Researcher: The target is the ribonuclease VapC from unclassified Chloroflexota: MRYLLDTTLLLDYVHEHPGAIRLLGELFSEWHELYSCDVVVCEALSGGSAVERRALRTLLDALEYVAVDPAAARWAAESRRVAEDGRRRGLGDALIAGVAVGLGATVVSRDRPDFARQGVPVREY

The starting nanobody, numbered sequentially along its chain, is: QLQLVESGGGLVQAGGSMRLSCAASRNIVDYFFGWHRQAPGKQRELVAKIDGTTATYADSVKGRFTISRDNTKNTVYLQMNSLKVEDTAVYYCAAVDLAILRTYWGQGTQVTVSS

Folding the sequences together gives this model.
């Protein structure tokens, strides 16, 4: 199967969250196709210590990279216009969802509602 | 870098048996191994996995297929018994090193089951 790994999973893994460690181990041991994208890479490497960023780069190197393309960007724009309760969806979550749609991928995230409300499959941990 | 080479594929009649081999280029003790297959027009599927001594199987092959490993020969096997036409596929050996989160794939070997 195809999985797009959200920023929350990558950070949780580096911080030794037991659920993140277990889920990533399962996904690798079952030889699923595991992706990151430009938004996730940017968010994951924007903070933390140099040690944490080094660990994140090692993890990211094990993933396939997909850039946001024009179709994903237009999808994200539409998702951001479909506001619930008058609030616009976050730009990052909308772009990640747009990439996942183009890949036919399930999003792996701690934050299931952020992606499920956009109509994309989500796997929590 | 770990290299995997499959062998043993070919043509076999339905009901027959075949053993696939996966030769690894280095010691295999610390790797998990799996056999995957891809039939024409279908997605690749995991059919058997071994993580040291524990083996698991897809429902479609349980009781017919056996995965095993020989660490002294750096080789992983798939014994396929009671073969069916629907077992026709390219079979891939795969490994994962969980310590560094790396996966490795062989080139595949064709298995064709004729009725």
């Amino acid at each position: 199967m195809r999985y797009l790994l959200d920023t929350t999973l990558l950070l949780d893994y580096v911080h030794e969250h037991p659920g993140a460690i277990r889920l990533l181990g399962e996904l690798f041991s079952e030889w699923h196709e595991l992706y990151s994208c430009d938004v996730v890479v940017c968010e994951a490497l924007s903070g933390g210590s140099a040690v944490e960023r080094r660990a994140l780069r090692t993890l990211l190197d094990a993933l396939e990279y997909v850039a946001v393309d024009p179709a994903a960007a237009r999808w994200a724009a539409e998702s951001r216009r479909v506001a619930e309760d008058g609030r616009r969806r976050g730009l990052g979550d909308a772009l990640i969802a747009g990439v996942a749609v183009g890949l036919g991928a399930t999003v792996v995230s701690r934050d299931r509602p952020d992606f499920a409300r956009q109509g994309v499959p989500v796997r929590e941990y | 870098q770990l290299q995997l080479v499959e062998s043993g594929g070919g043509l076999v009649q339905a009901g027959g048996s075949m053993r696939l081999s996966c030769a690894a280029s280095r010691n295999i003790v610390d790797y998990f191994f799996g056999w995957h297959r891809q039939a024409p027009g279908k997605q690749r599927e995991l059919v058997a996995k071994i993580d040291g001594t524990t083996a698991t199987y897809a429902d479609s092959v349980k009781g017919r297929f056996t995965i095993s490993r020989d660490n002294t020969k750096n080789t992983v096997y798939l014994q396929m018994n009671s073969l069916k036409v629907e077992d026709t596929a390219v079979y891939y050996c795969a490994a994962v090193d969980l310590a560094i989160l790396r996966t490795y794939w062989g080139q595949g070997t064709q298995v064709t089951v004729s009725s």

Modeller: Every structure and outcome here comes from computation, and none from measurement.

Researcher: Consider R102->H in the binder's CDR3. Does it raise, lower or preserve binding?

Modeller: It lowers predicted binding sharply. R102 has no steady partner on the target in the starting design, yet the histidine mutant cannot be placed reliably. The contacts don't explain the loss, and the start remains the incumbent.

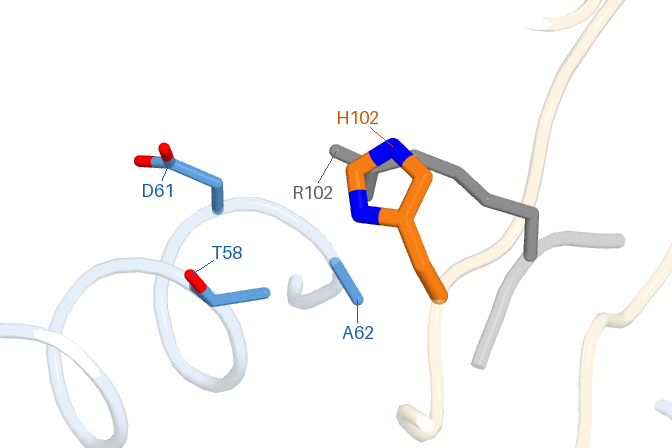
R102->H, with the old side chain in gray, the new one in orange, and target residues T58, D61 and A62 in blue. Here and below, any dashes link polar atoms that lie close in one sampled model; the text counts only contacts that most of the models share.

Researcher: What is the expected outcome of F32->I in CDR1?

Modeller: Probably much improved binding. The phenylalanine rests against target S29, whereas isoleucine only grazes S29 and W31. Elsewhere, binder R102 now meets target A62. A smaller side chain here may let the whole binder settle better. This mutant becomes the incumbent.

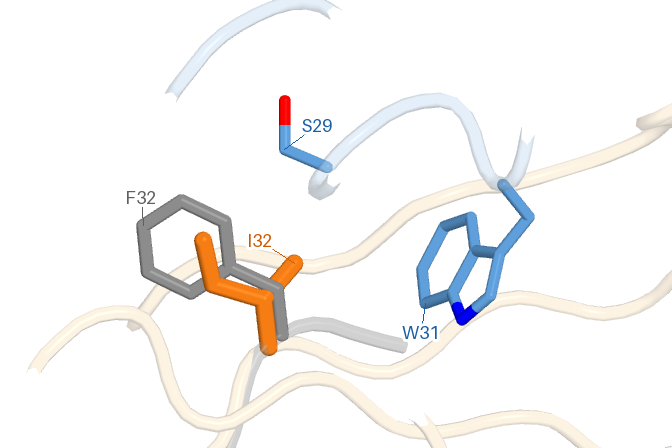
F32->I beside target S29 and W31.

Researcher: Does the K49->H mutant, altered in CDR2, hold the target more tightly?

Modeller: Seemingly not; its predicted grip loosens greatly. Lysine lies against target W31, while histidine meets E30 instead. Binder I32 gains contact with target S29, but the backbone hydrogen bond from binder A95 to W31 disappears, as do the contacts of binder V96 and R102 with target S29 and A62. A short ring may be a poor substitute for lysine's long, flexible chain beside the tryptophan.

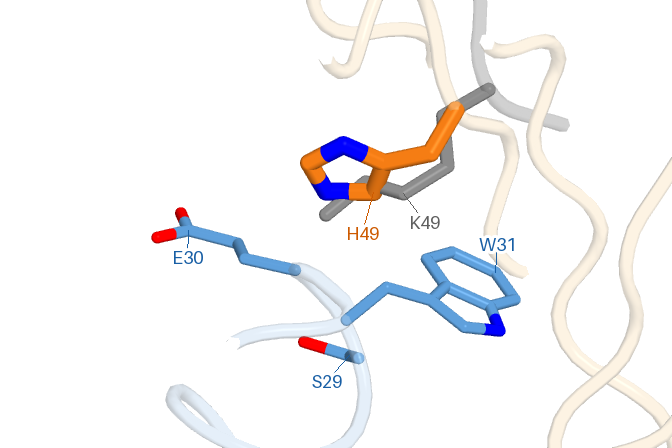
K49->H with target S29, E30 and W31.

Researcher: Following R102->E, how does the binder compare with the incumbent?

Modeller: It is predicted to bind worse. Arginine touches target A62, but glutamate finds no lasting partner, and a new salt bridge between binder K49 and target E30 doesn't compensate. Since histidine also loses here, arginine's reach or positive charge may matter.

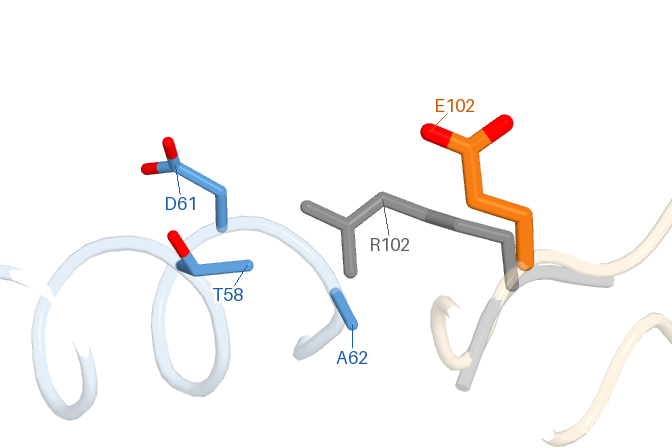
R102->E with target T58, D61 and A62.

Researcher: Consider F33->R in CDR1. Does binding rise, fall or hold?

Modeller: It falls in the prediction. Both side chains only brush target W31. Binder I32 gains contact with target S29, while binder R102 loses target A62. The effect may be indirect, with the phenylalanine helping to shape the binder's own surface.

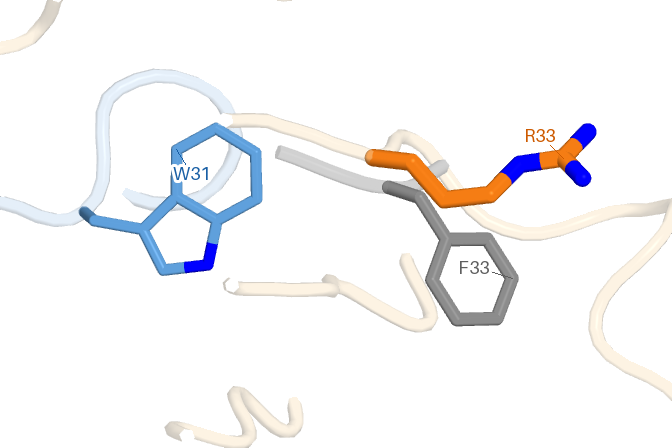
F33->R next to target W31.

Researcher: What outcome is expected from V96->F in CDR3?

Modeller: Probably much diminished binding. Valine nestles against target F28, S29 and W31, where a helix gives way to a loop. With phenylalanine, no dependable complex emerges, which suggests that the ring is too bulky to fit well.

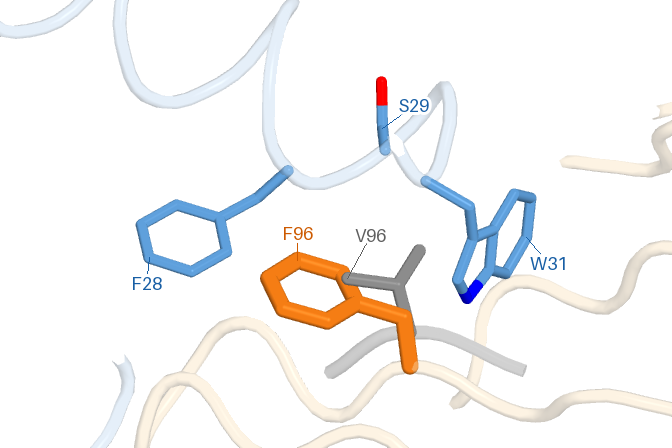
V96->F with target F28, S29 and W31.

Researcher: Does A94->W, also in CDR3, give a tighter hold?

Modeller: Apparently not; the modelled hold is far weaker. Alanine's methyl group sits against target W31, and the mutant has no trustworthy placement. A large indole on the binder may take the space that the target's tryptophan needs.

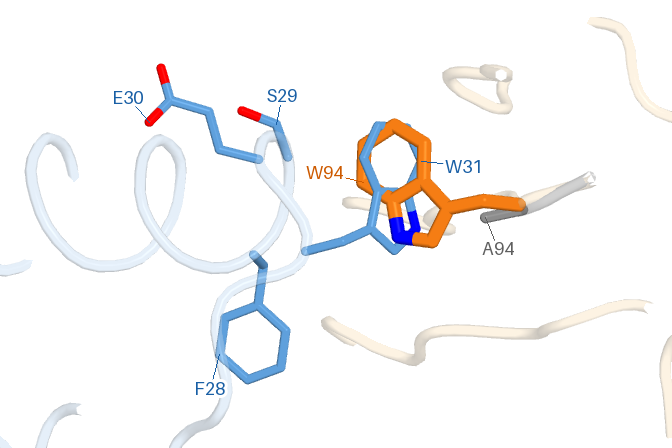
A94->W laid onto the earlier design's pose, with target F28, S29, E30 and W31.

Researcher: With A94->L instead, how does the binder compare with the incumbent?

Modeller: It is predicted to bind far worse. Alanine's contact with target W31 again gives way to an uncertain arrangement. Leucine is hydrophobic and smaller than tryptophan, but presumably still too large.

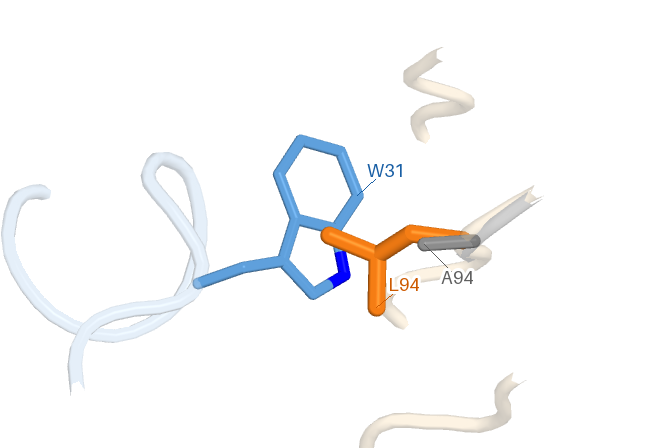
A94->L laid onto the earlier design's pose, with target W31.

Researcher: Consider K49->L. Does it strengthen, weaken or preserve binding?

Modeller: It weakens computed binding greatly. The incumbent's lysine flanks target W31, whereas the leucine mutant finds no convincing way to sit on the target. Taken with histidine, this suggests that the position needs lysine's length or charge, and that hydrophobicity alone is insufficient.

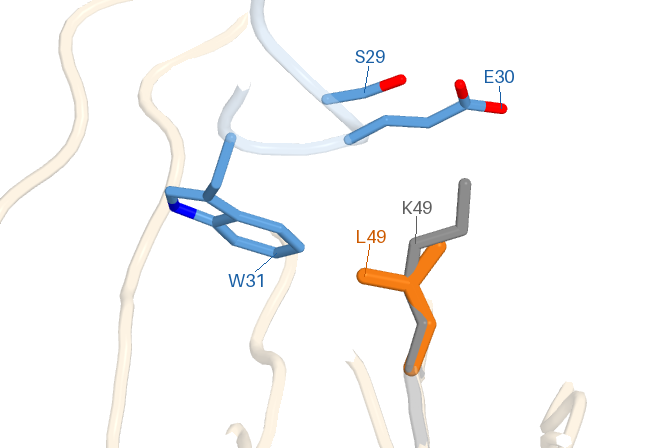
K49->L laid onto the earlier design's pose, with target S29, E30 and W31.

Researcher: What is the expected result of the CDR3 replacement L98->Y?

Modeller: Probably a large loss of binding. Leucine covers target G25, where the lack of a side chain allows a close approach to the helix. The tyrosine mutant's placement is unreliable; perhaps its longer, rigid ring cannot fit that spot.

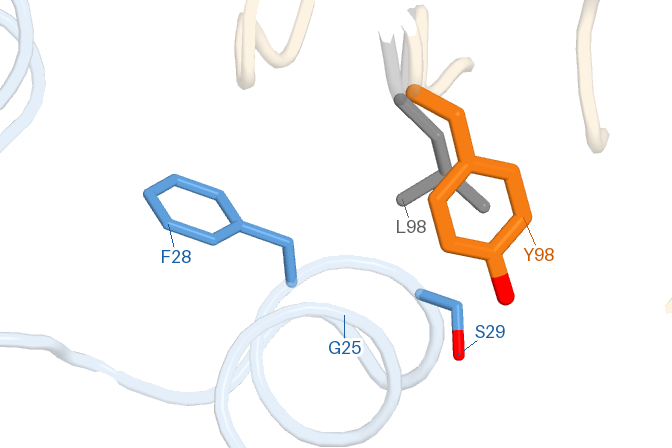
L98->Y with target G25, F28 and S29.

Researcher: Does the T103->R mutant, changed in CDR3, hold on more tightly?

Modeller: Seemingly yes, its predicted grip tightens. Threonine touches only target W31. Arginine keeps that contact, extends to target F28 and L34, and forms a hydrogen bond with the backbone of target H32. Its hydrocarbon stem suits nonpolar neighbours, while its tip can donate to a backbone carbonyl. These gains appear to outweigh the loss of binder A95's backbone hydrogen bond to W31. The incumbent now carries F32->I + T103->R.

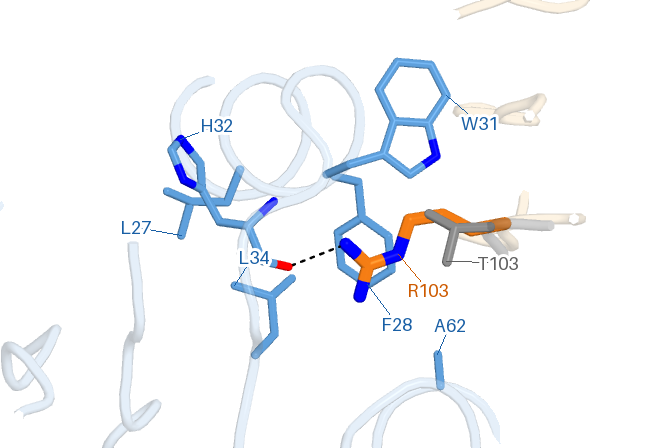
T103->R among target L27, F28, W31, H32, L34 and A62.

Researcher: Following V96->F on this background, how does binding compare with the incumbent's?

Modeller: It is predicted to be worse. This time phenylalanine reaches the same target residues as valine: F28, S29 and W31. Binder L46 gains contact with target E30, and binder K49 a hydrogen bond to target S29. However, binder L98 leaves target G25, and binder R102 loses the hydrogen bond it makes in the incumbent to the backbone of target T58. The larger ring may push the rest of CDR3 out of place.

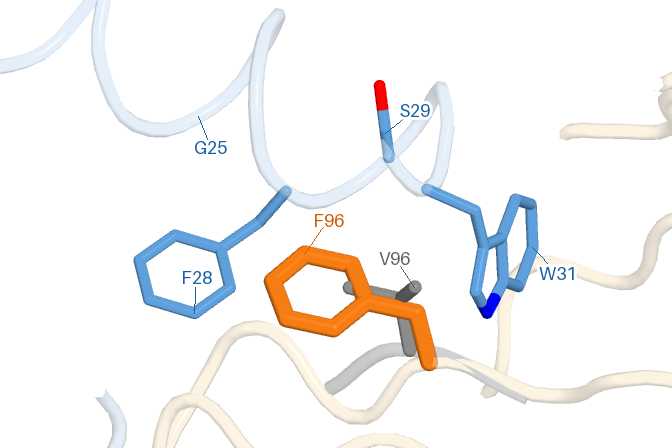
V96->F with target G25, F28, S29 and W31.

Researcher: Consider G34->L in the binder's CDR1. Does it raise, lower or preserve binding?

Modeller: It lowers predicted binding steeply. Glycine makes only glancing contact with target W31, and with leucine the complex becomes uncertain. Glycine's value may lie in the room it leaves for that ring.

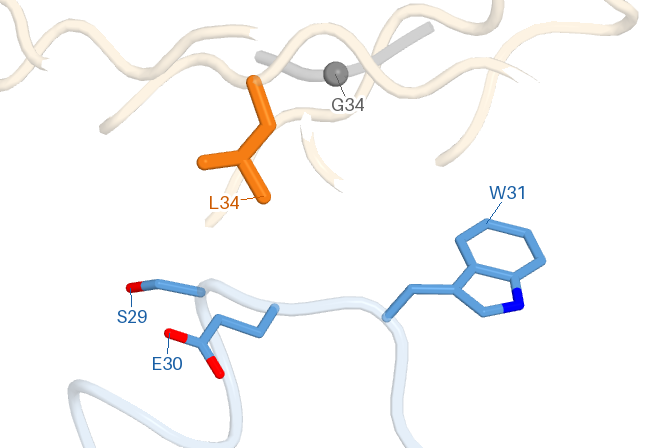
G34->L with target S29, E30 and W31.

Researcher: What should we expect from I32->R in the binder?

Modeller: Diminished binding, by the prediction. Where isoleucine skims target S29 and W31, arginine makes a hydrogen bond to S29, but binder K49 loses its contact with W31. The added bond seems not to repay the disturbed packing. As with phenylalanine, a larger residue engages S29 more directly yet fares worse than isoleucine.

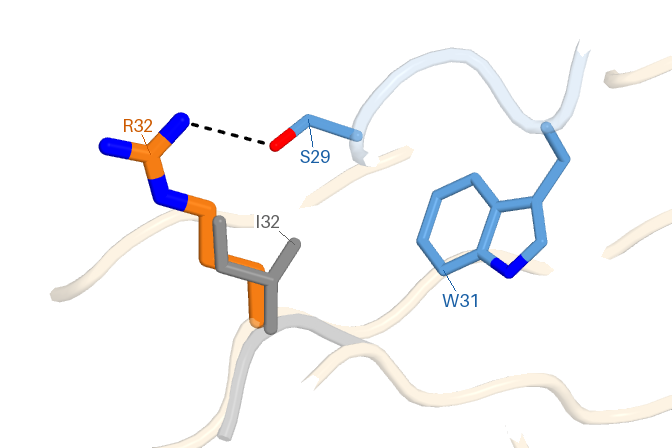
I32->R beside target S29 and W31.

Researcher: Does L101->V in CDR3 tighten the binder's grip?

Modeller: Seemingly not; the computed grip is much looser. Leucine lies on a hydrophobic patch of target Y13, L24 and F28. Valine keeps Y13 and F28 but trades L24 for L59. Binder I32 picks up target S29, while binder R102 loses its hydrogen bond to target T58. The shorter, beta-branched side chain may make the loop shift to reach the patch.

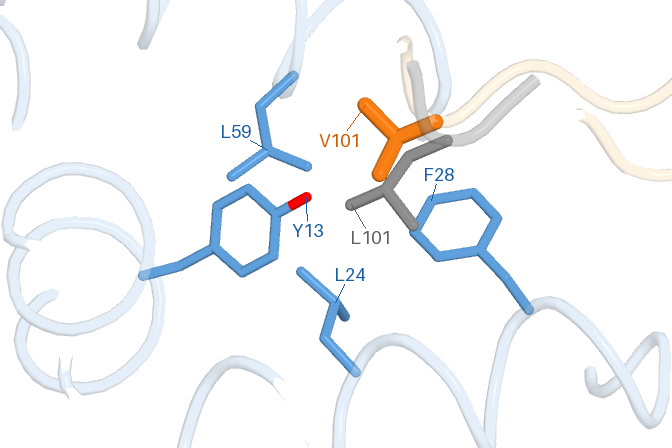
L101->V with target Y13, L24, F28 and L59.

Researcher: Following A94->V, how does the binder compare with the incumbent?

Modeller: It is predicted to bind far worse. Alanine fits against target W31, but adding just two methyl groups leaves no reliable binding arrangement. Valine, leucine and tryptophan all point to a strict size limit here.

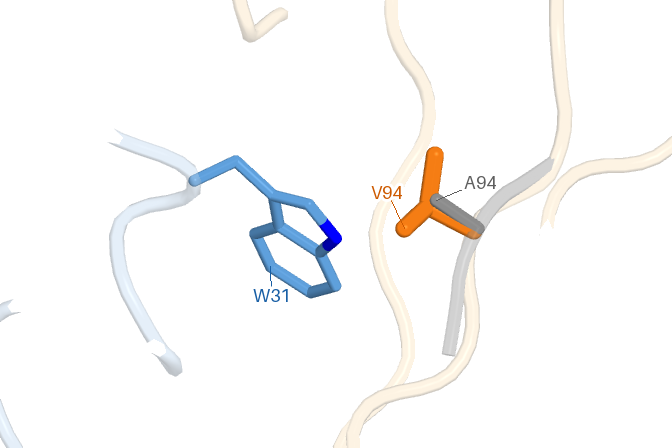
A94->V laid onto the earlier design's pose, with target W31.

Researcher: Which design ranks best overall?

Modeller: The one carrying F32->I + T103->R. It is predicted to bind far better than the start, with a confidently modelled interface: QLQLVESGGGLVQAGGSMRLSCAASRNIVDYIFGWHRQAPGKQRELVAKIDGTTATYADSVKGRFTISRDNTKNTVYLQMNSLKVEDTAVYYCAAVDLAILRRYWGQGTQVTVSS

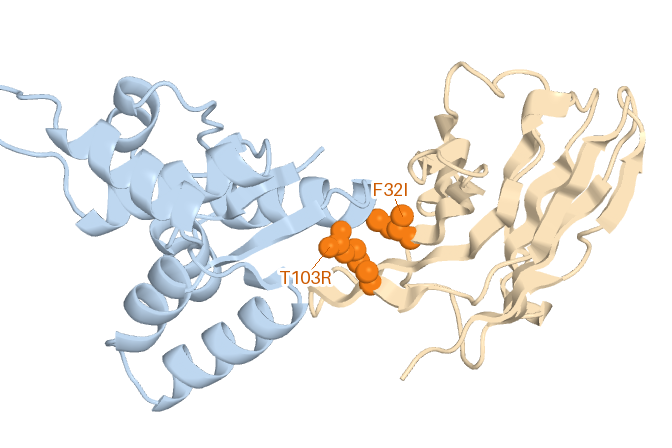
The whole final complex, with the target in pale blue, the binder in pale orange, and the side chains from F32->I + T103->R as orange spheres.

Researcher: What does this target want from a binder?

Modeller: The predictions favor a snug pocket for target W31, lined by the binder's framework residues H36, L46 and W105 together with K49, A94, V96 and R103. That pocket seems to need a tiny alanine at 94, a compact valine at 96 and a long lysine at 49, with glycine leaving room at 34. Nearby in the binder, isoleucine is preferred to phenylalanine or arginine at 32, and phenylalanine to arginine at 33.

Along the target's helices, they favor binder leucines at 98, over target G25, and at 101, against target Y13, L24 and F28. Arginines at 102 and 103 reach the target's backbone at T58 and H32, with R103 adding nonpolar packing as well.

They argue against adding bulk at binder positions 34, 94, 96 or 98, shortening the side chains at 49, 101 or 102, and gaining a hydrogen bond at the expense of packing around target W31.